A histidine on a helix marked the centre of this binding site, with acidic and aliphatic side chains around it. The target was an HTH cro/C1-type domain-containing protein from Shewanella, and the binder was an antibody Fv. All structures and outcomes here were computed predictions, plausible but never measured.

Target sequence: MSNDVLKNIESLESQLLDSLKQLNEVKSELNRSLYKAKYQSLYEISNTAELGKLLSEFRAKERIEVSDIALHSDASRGTITRVLDDPKGTSIATVISVVEALGGKLCIVK

Starting design: VH: EVQLVESGGGLMRPGGSLKLSCAASGFTFSEYGMSWVRQTPEKRLEWVAYIHYNGKKQYYADTEKGRFTISRDNAKNTLYLQLSSLKIEDTAMYYCVRERRYTRHFLYWGQGTSVTVSS VL: DIKMTQSPSSMYASLGERVTFTCKASQDVDKSVSWFQQRPGKSPKTLIYRADELLDGVPSRFSGSGSGQDYSLTISSLEYEDMGVYFCLQSYDKISTFGGGTKLELK

Numbering runs sequentially along each chain, not by an antibody scheme. Binder residues are marked VH or VL, and unmarked residues are the target's. Each trial was built on and compared with the baseline, the best design up to that point.

## Trial 1: VH Y59F and VL K94I

VH Tyr59, in CDR-H2, hydrogen-bonded to the backbone of Leu71. VL Lys94, in CDR-L3, lay against Leu71 and formed a salt bridge with Asp74.

With VH Y59F and VL K94I, the binder was predicted to hold the target less firmly. No reliable pose emerged. The lost charge pairing may have mattered, but its effect could not be separated from that of the missing hydroxyl.

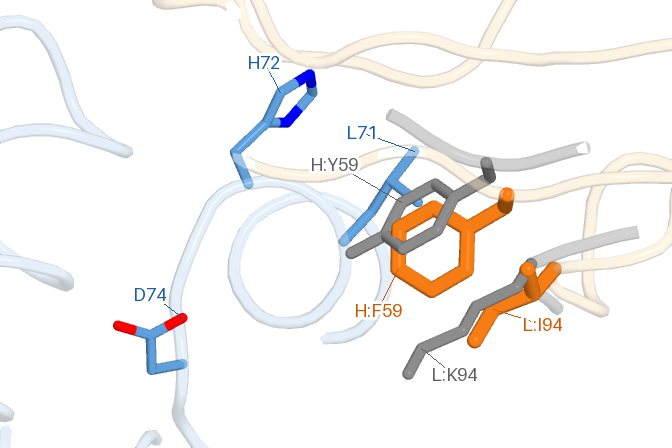
VH Y59F and VL K94I near Leu71, His72 and Asp74, with old side chains gray, new ones orange and target residues blue. In every panel, a dashed line is a polar contact in that particular model; the text counts only contacts that most of the models share.

## Trial 2: VH Y102P and VL D93G

VH Tyr102, in CDR-H3, rested against Glu62, Ile64 and Gly103, while VL Asp93 only grazed Leu71.

Once the binder took on VH Y102P and VL D93G, its predicted engagement was severely impaired. The complex could not be placed with confidence. Proline lacks a broad aromatic face and restricts the backbone, while glycine loosens it, so either loop may have been disturbed.

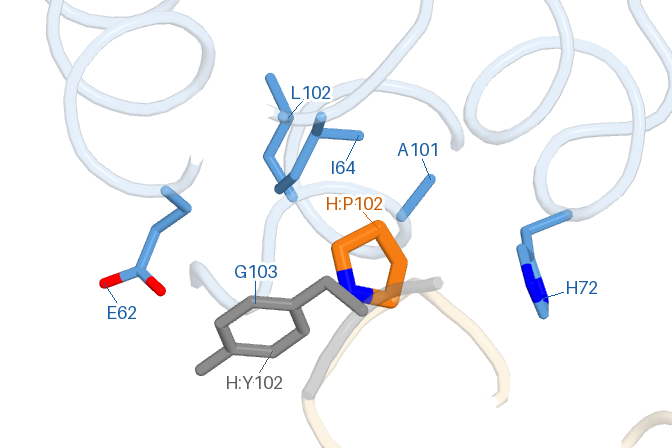
VH Y102P beside Glu62, Ile64 and Gly103.

## Trial 3: VH Y59I and VL D30S

VH Tyr59 donated its hydrogen bond to the Leu71 backbone, and VL Asp30, in CDR-L1, just reached Arg77.

Swapping in VH Y59I and VL D30S left an about equally good binder in the prediction, and the baseline stayed. VH Ile59 only brushed Leu71, VL Ser30 had no lasting contact, and VH Lys57 left Ser73 and Asp74. The tyrosine's hydrogen bond thus seemed dispensable, casting more suspicion on VL K94I in the first trial.

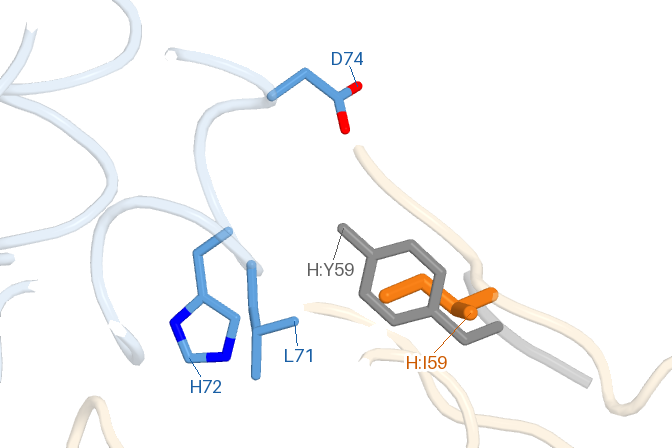
VH Y59I near Leu71, His72 and Asp74.

## Trial 4: VH Y53H and VH N54R

In CDR-H2, VH Tyr53 lay across Glu100 and Gly103 and hydrogen-bonded to the Glu100 backbone. VH Asn54 met Glu100 only lightly.

With VH Y53H and VH N54R, the modelled hold on the target was weaker, and the pose was uncertain. The smaller ring may have covered this helix end poorly, or the arginine may have been hard to accommodate.

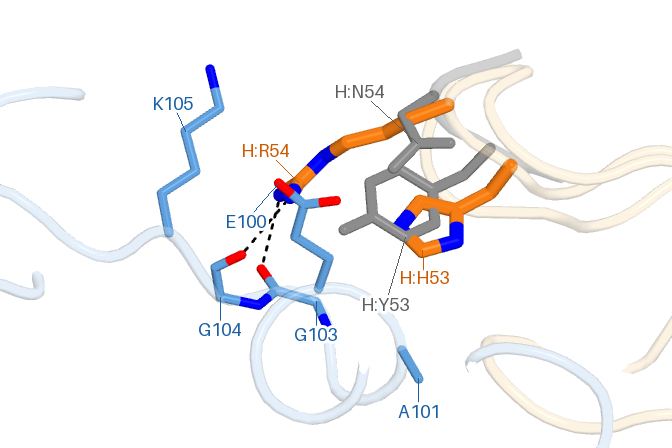
VH Y53H and VH N54R near Glu100, Gly103 and Lys105.

## Trial 5: VH Y53K and VH Y59A

These tyrosines bonded to the target's backbone, VH Tyr53 at Glu100 and VH Tyr59 at Leu71.

When the binder took on VH Y53K and VH Y59A, its computed engagement fell sharply. No dependable pose was found. Since VH Tyr59 had already proved replaceable, losing the ring over Glu100 and Gly103 was the likelier cause, although alanine also removed more bulk than isoleucine had.

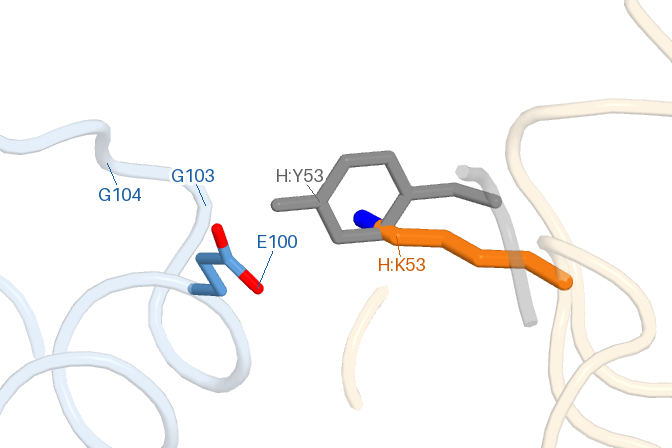
VH Y53K beside Glu100, Gly103 and Gly104.

## Trial 6: VH R100K and VL S32D

VH Arg100, in CDR-H3, hydrogen-bonded to the Glu62 backbone and sat near the similarly charged Arg63. VL Ser32, in CDR-L1, had no consistent contact.

Swapping in VH R100K and VL S32D gave a weaker predicted binder. The lysine reproduced the arginine's contacts. VL Asp32 bonded to Ser67 but brought negative charge close to Glu65, and that repulsion plausibly outweighed the new bond.

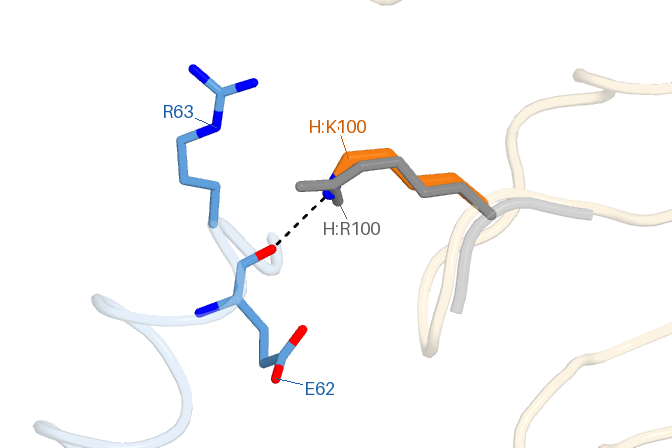
VH R100K beside Glu62 and Arg63.

## Trial 7: VH R100H and VH R101F

Both CDR-H3 arginines addressed Glu62, VH Arg100 through a hydrogen bond to its backbone and VH Arg101 through a salt bridge.

With VH R100H and VH R101F, the binder was expected to hold the target far less firmly. The model settled on no trustworthy pose. Stripping positive charge from a loop facing a glutamate was a likely cause.

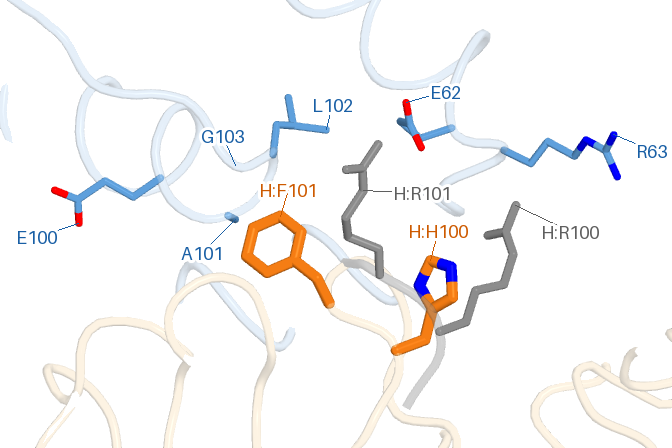
VH R100H and VH R101F near Glu62, Arg63 and Glu100.

## Trial 8: VH H52M and VH K57R

In CDR-H2, VH His52 leaned on His72, and VH Lys57 ran along His72, Ser73 and Asp74.

After the binder took on VH H52M and VH K57R, its predicted engagement was greatly enhanced, and this design became the baseline. VH Met52 stayed against His72. VH Arg57 kept the lysine's contacts and added hydrogen bonds to the backbone of His72 and Ser73. A guanidinium group can bridge neighbouring carbonyls, and flexible methionine can mould around a ring, so both may have contributed.

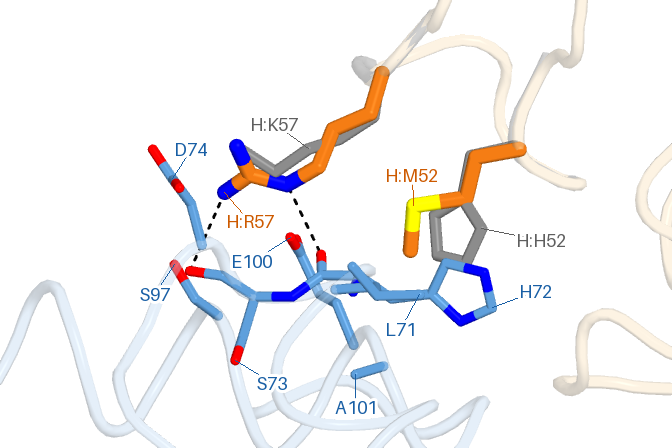
VH H52M and VH K57R around His72, Ser73 and Asp74.

## Trial 9: VH Y53R and VH Y102F

VH Tyr53 covered Glu100 and Gly103, while VH Tyr102 sat against Glu62, Ile64, Leu102 and Gly103.

Swapping in VH Y53R and VH Y102F weakened the modelled binding. VH Arg53 kept the bond to the Glu100 backbone but not the packing. VH Phe102 no longer reached Leu102, and the salt bridge from VH Arg101 to Glu62 disappeared. A backbone bond alone apparently could not stand in for close surface contact.

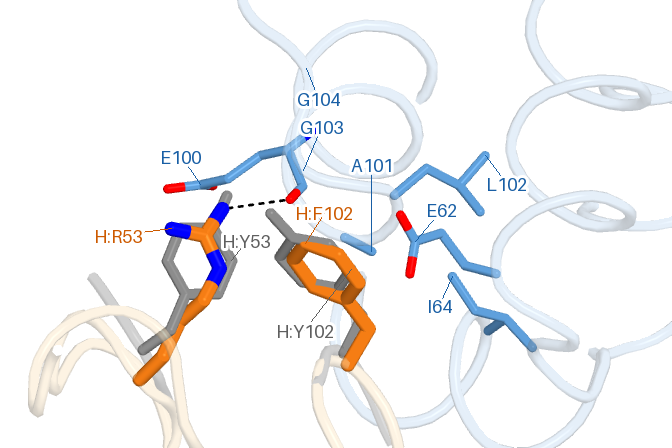
VH Y53R and VH Y102F near Glu62, Ile64, Glu100 and Gly103.

## Trial 10: VH R101Y and VH R104S

In CDR-H3, VH Arg101 paired with Glu62, and the backbone of VH Arg104 hydrogen-bonded to Asp68.

With VH R101Y and VH R104S, the predicted grip was much looser. The pose shifted, putting VH Tyr101 against His72, VH Ser104 in a bond with Ser28, and VH Glu31 in salt bridges with Arg32 and Lys36. VH Tyr50 lost His72, and VH Tyr53 no longer covered Glu100. The arginines had probably helped orient the loop on this acidic surface.

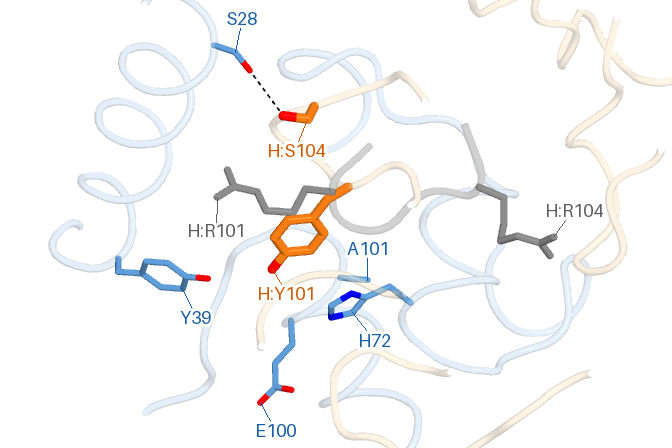
VH R101Y and VH R104S near Ser28 and His72, with the old binder laid onto the new pose.

## Trial 11: VL D30E and VL S32H

In CDR-L1, VL Asp30 had no stable contact, and VL Ser32 only skimmed Ser67.

When the binder took on VL D30E and VL S32H, its computed engagement was enhanced, and both were carried forward. VL Glu30 formed a salt bridge with Arg77, probably thanks to its extra methylene. VL His32 settled against Glu65 and bonded to Asp68, without the negative charge that aspartate had brought. These gains seemingly outweighed lost packing elsewhere, including that of VL Arg50 against Glu65 and VL Tyr92 against Arg77.

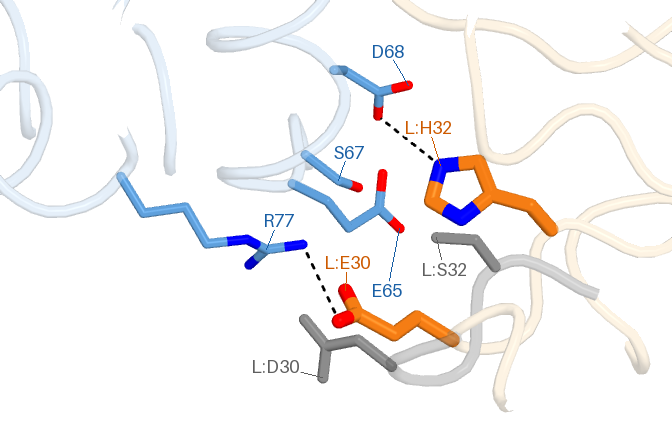
VL D30E and VL S32H near Glu65, Ser67, Asp68 and Arg77.

## Trial 12: VH M52W and VH R57K

VH Met52 touched His72, and VH Arg57 lay along His72 and Ser73, bonding to their backbone.

Swapping in VH M52W and VH R57K left a weaker binder in the model. VH Trp52 bonded to His72 and reached Glu100 and Ala101, while VH Lys57 paired with Asp74 but made no backbone bonds. VH Tyr50 lost its packing against His72, and VL Lys94 its salt bridge with Asp74. The newcomers may have displaced existing partners rather than adding to them.

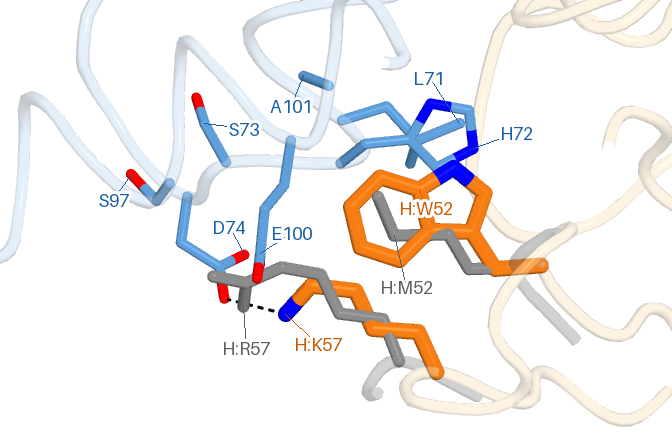
VH M52W and VH R57K near His72, Ser73, Asp74 and Glu100.

## Trial 13: VH Y53F and VH R57G

VH Tyr53 gripped Glu100 and Gly103, and VH Arg57 held His72 and Ser73.

With VH Y53F and VH R57G, the binder was predicted to hold on less firmly. VH Phe53 scarcely met Glu100, and VH Gly57 made no regular contact. The backbone of VH Tyr102 gained a bond to His72, but VH Tyr50, VH Tyr59 and VL Lys94 all lost interactions. Removing the hydroxyl and guanidinium probably left CDR-H2 poorly anchored.

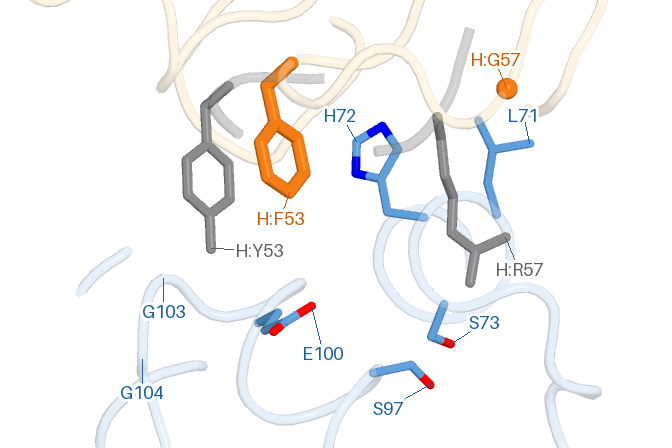
VH Y53F and VH R57G near His72, Ser73, Glu100 and Gly103.

## Trial 14: VH R57H and VH T103Q

VH Arg57 bonded to the backbone of His72 and Ser73, and VH Thr103, in CDR-H3, nestled against Ile64 and Asp68.

Once the binder took on VH R57H and VH T103Q, its expected engagement was impaired. VH His57 kept His72 but lost Ser73. VH Gln103 added bonds to Asp68 and the Arg63 backbone, while the VH Arg104 backbone let go of Asp68. Histidine's shorter reach may have cost more than glutamine returned.

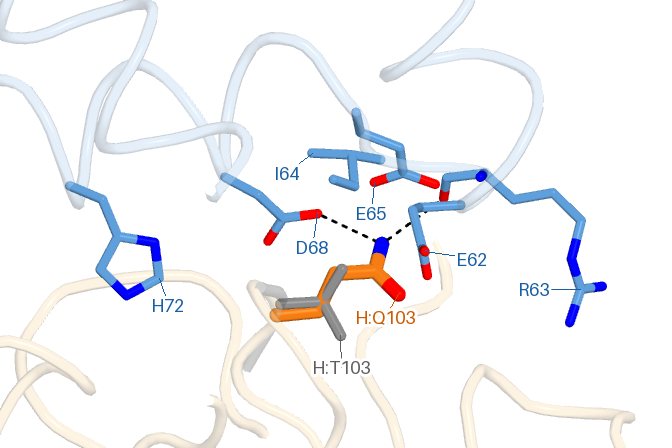
VH T103Q near Arg63, Ile64 and Asp68.

## Trial 15: VH H105Y and VL D93T

Both residues were peripheral: VH His105 in CDR-H3 grazed Glu65, and VL Asp93 in CDR-L3 grazed Leu71.

Swapping in VH H105Y and VL D93T produced a stronger predicted binder, which became the baseline. The new side chains touched the target just as lightly. Elsewhere, VH Arg57 gained a salt bridge with Asp74 and VH Arg104 traded its Asp68 bond for contact with His72, while VH Tyr59 and VH Thr103 lost some packing. The contacts did not clearly explain the gain.

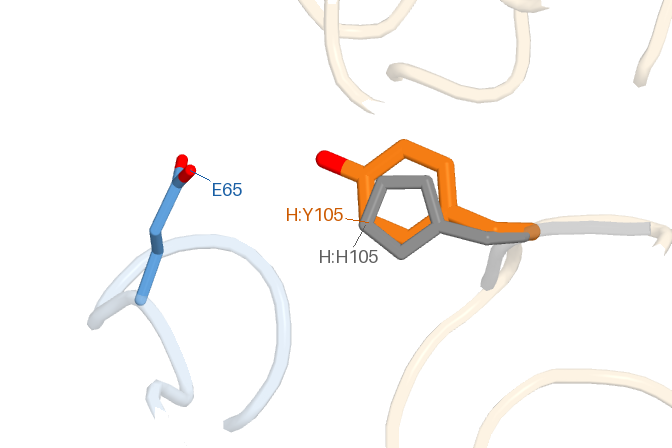
VH H105Y beside Glu65.

## Trial 16: VL Y92R and VL T93K

In CDR-L3, VL Tyr92 hydrogen-bonded to Arg77, and VL Thr93 brushed Leu71.

With VL Y92R and VL T93K, the modelled hold was about as firm, and the baseline was retained. VL Arg92 exchanged the hydrogen bond for a like charge near Arg77, and VL Lys93 remained marginal. This edge seemed tolerant, perhaps because solvent screened the repulsion.

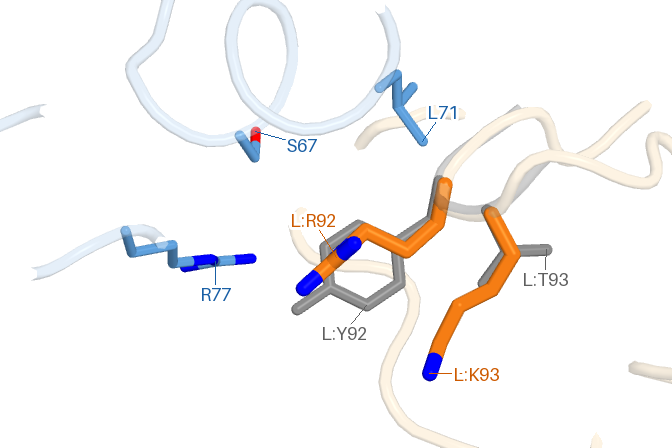
VL Y92R and VL T93K near Ser67, Leu71 and Arg77.

## Trial 17: VH R101T and VH Y102R

VH Arg101 formed its salt bridge with Glu62, and VH Tyr102 contacted Glu62, Ile64, Leu102 and Gly103.

When the binder took on VH R101T and VH Y102R, its predicted engagement was reduced. VH Thr101 hardly reached Glu62. VH Arg102 took over the salt bridge and lay along Ile64, Ala101, Leu102 and Gly103, while VH Arg100 lost its bond to the Arg63 backbone. One arginine apparently could not serve as both charge partner and ring.

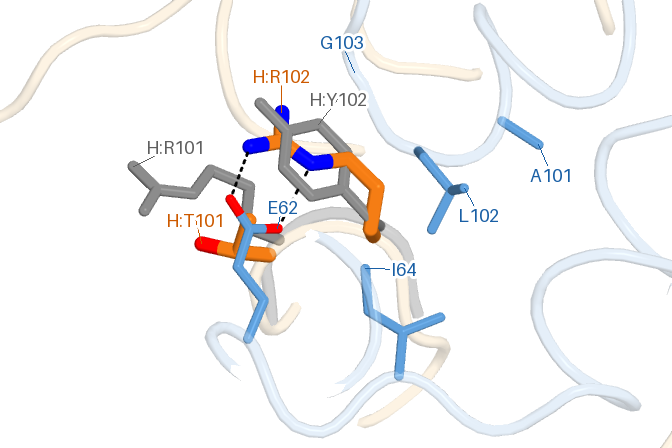
VH R101T and VH Y102R near Glu62, Ile64, Leu102 and Gly103.

## Trial 18: VH Y53H and VH Y102V

Both tyrosines touched Gly103. VH Tyr53 also held Glu100, and VH Tyr102 met Glu62, Ile64 and Leu102.

Swapping in VH Y53H and VH Y102V left a far weaker binder in the prediction. VH His53 kept only the Glu100 backbone bond, and VH Val102 only Ile64 and Leu102. VH Thr103 regained Ile64, but the bonds from VH Arg100 to Arg63 and VL His32 to Ser67 were lost. Glycine leaves backbone exposed for a flat ring to cover, and both replacements were probably too small to do so.

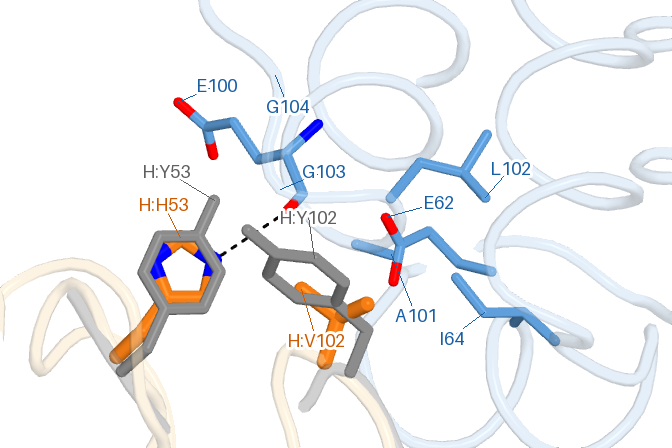
VH Y53H and VH Y102V near Ile64, Glu100, Leu102 and Gly103.

## The final design and its interface

The best design was that of trial 15, carrying VH H52M, K57R and H105Y with VL D30E, S32H and D93T. It was predicted to bind far better than the starting design, with a confidently modelled interface.

Final design: VH: EVQLVESGGGLMRPGGSLKLSCAASGFTFSEYGMSWVRQTPEKRLEWVAYIMYNGKRQYYADTEKGRFTISRDNAKNTLYLQLSSLKIEDTAMYYCVRERRYTRYFLYWGQGTSVTVSS VL: DIKMTQSPSSMYASLGERVTFTCKASQDVEKHVSWFQQRPGKSPKTLIYRADELLDGVPSRFSGSGSGQDYSLTISSLEYEDMGVYFCLQSYTKISTFGGGTKLELK

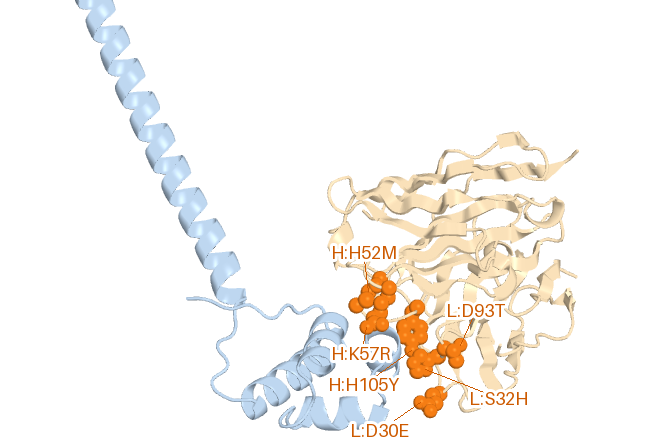
The whole final complex, with the target pale blue, the binder pale orange and side chains that differ from the start as orange spheres.

Replacements always came in pairs, so preferences at single positions remained inferences. The predictions favored surrounding His72 with VH Tyr50, a flexible VH Met52 and VH Arg57, which was long enough to bond to the backbone and reach Asp74. They also favored tyrosines at VH 53 and VH 102, covering the surface around Gly103.

Charge complementarity was favored around this core: VH Arg101 with Glu62, VH Lys56 with Glu100, VL Arg50 with Glu65, VL Lys94 with Asp74, VL Glu53 with Arg63 and VL Glu30 with Arg77. VL 32 appeared to suit a neutral hydrogen-bonding ring, while VH 59, VL 92 and VL 93 tolerated some variation.

The predictions argued against replacing the tyrosines over Gly103, removing the CDR-H3 arginines, shortening VH Arg57, crowding His72 with tryptophan, or placing an acid next to Glu65.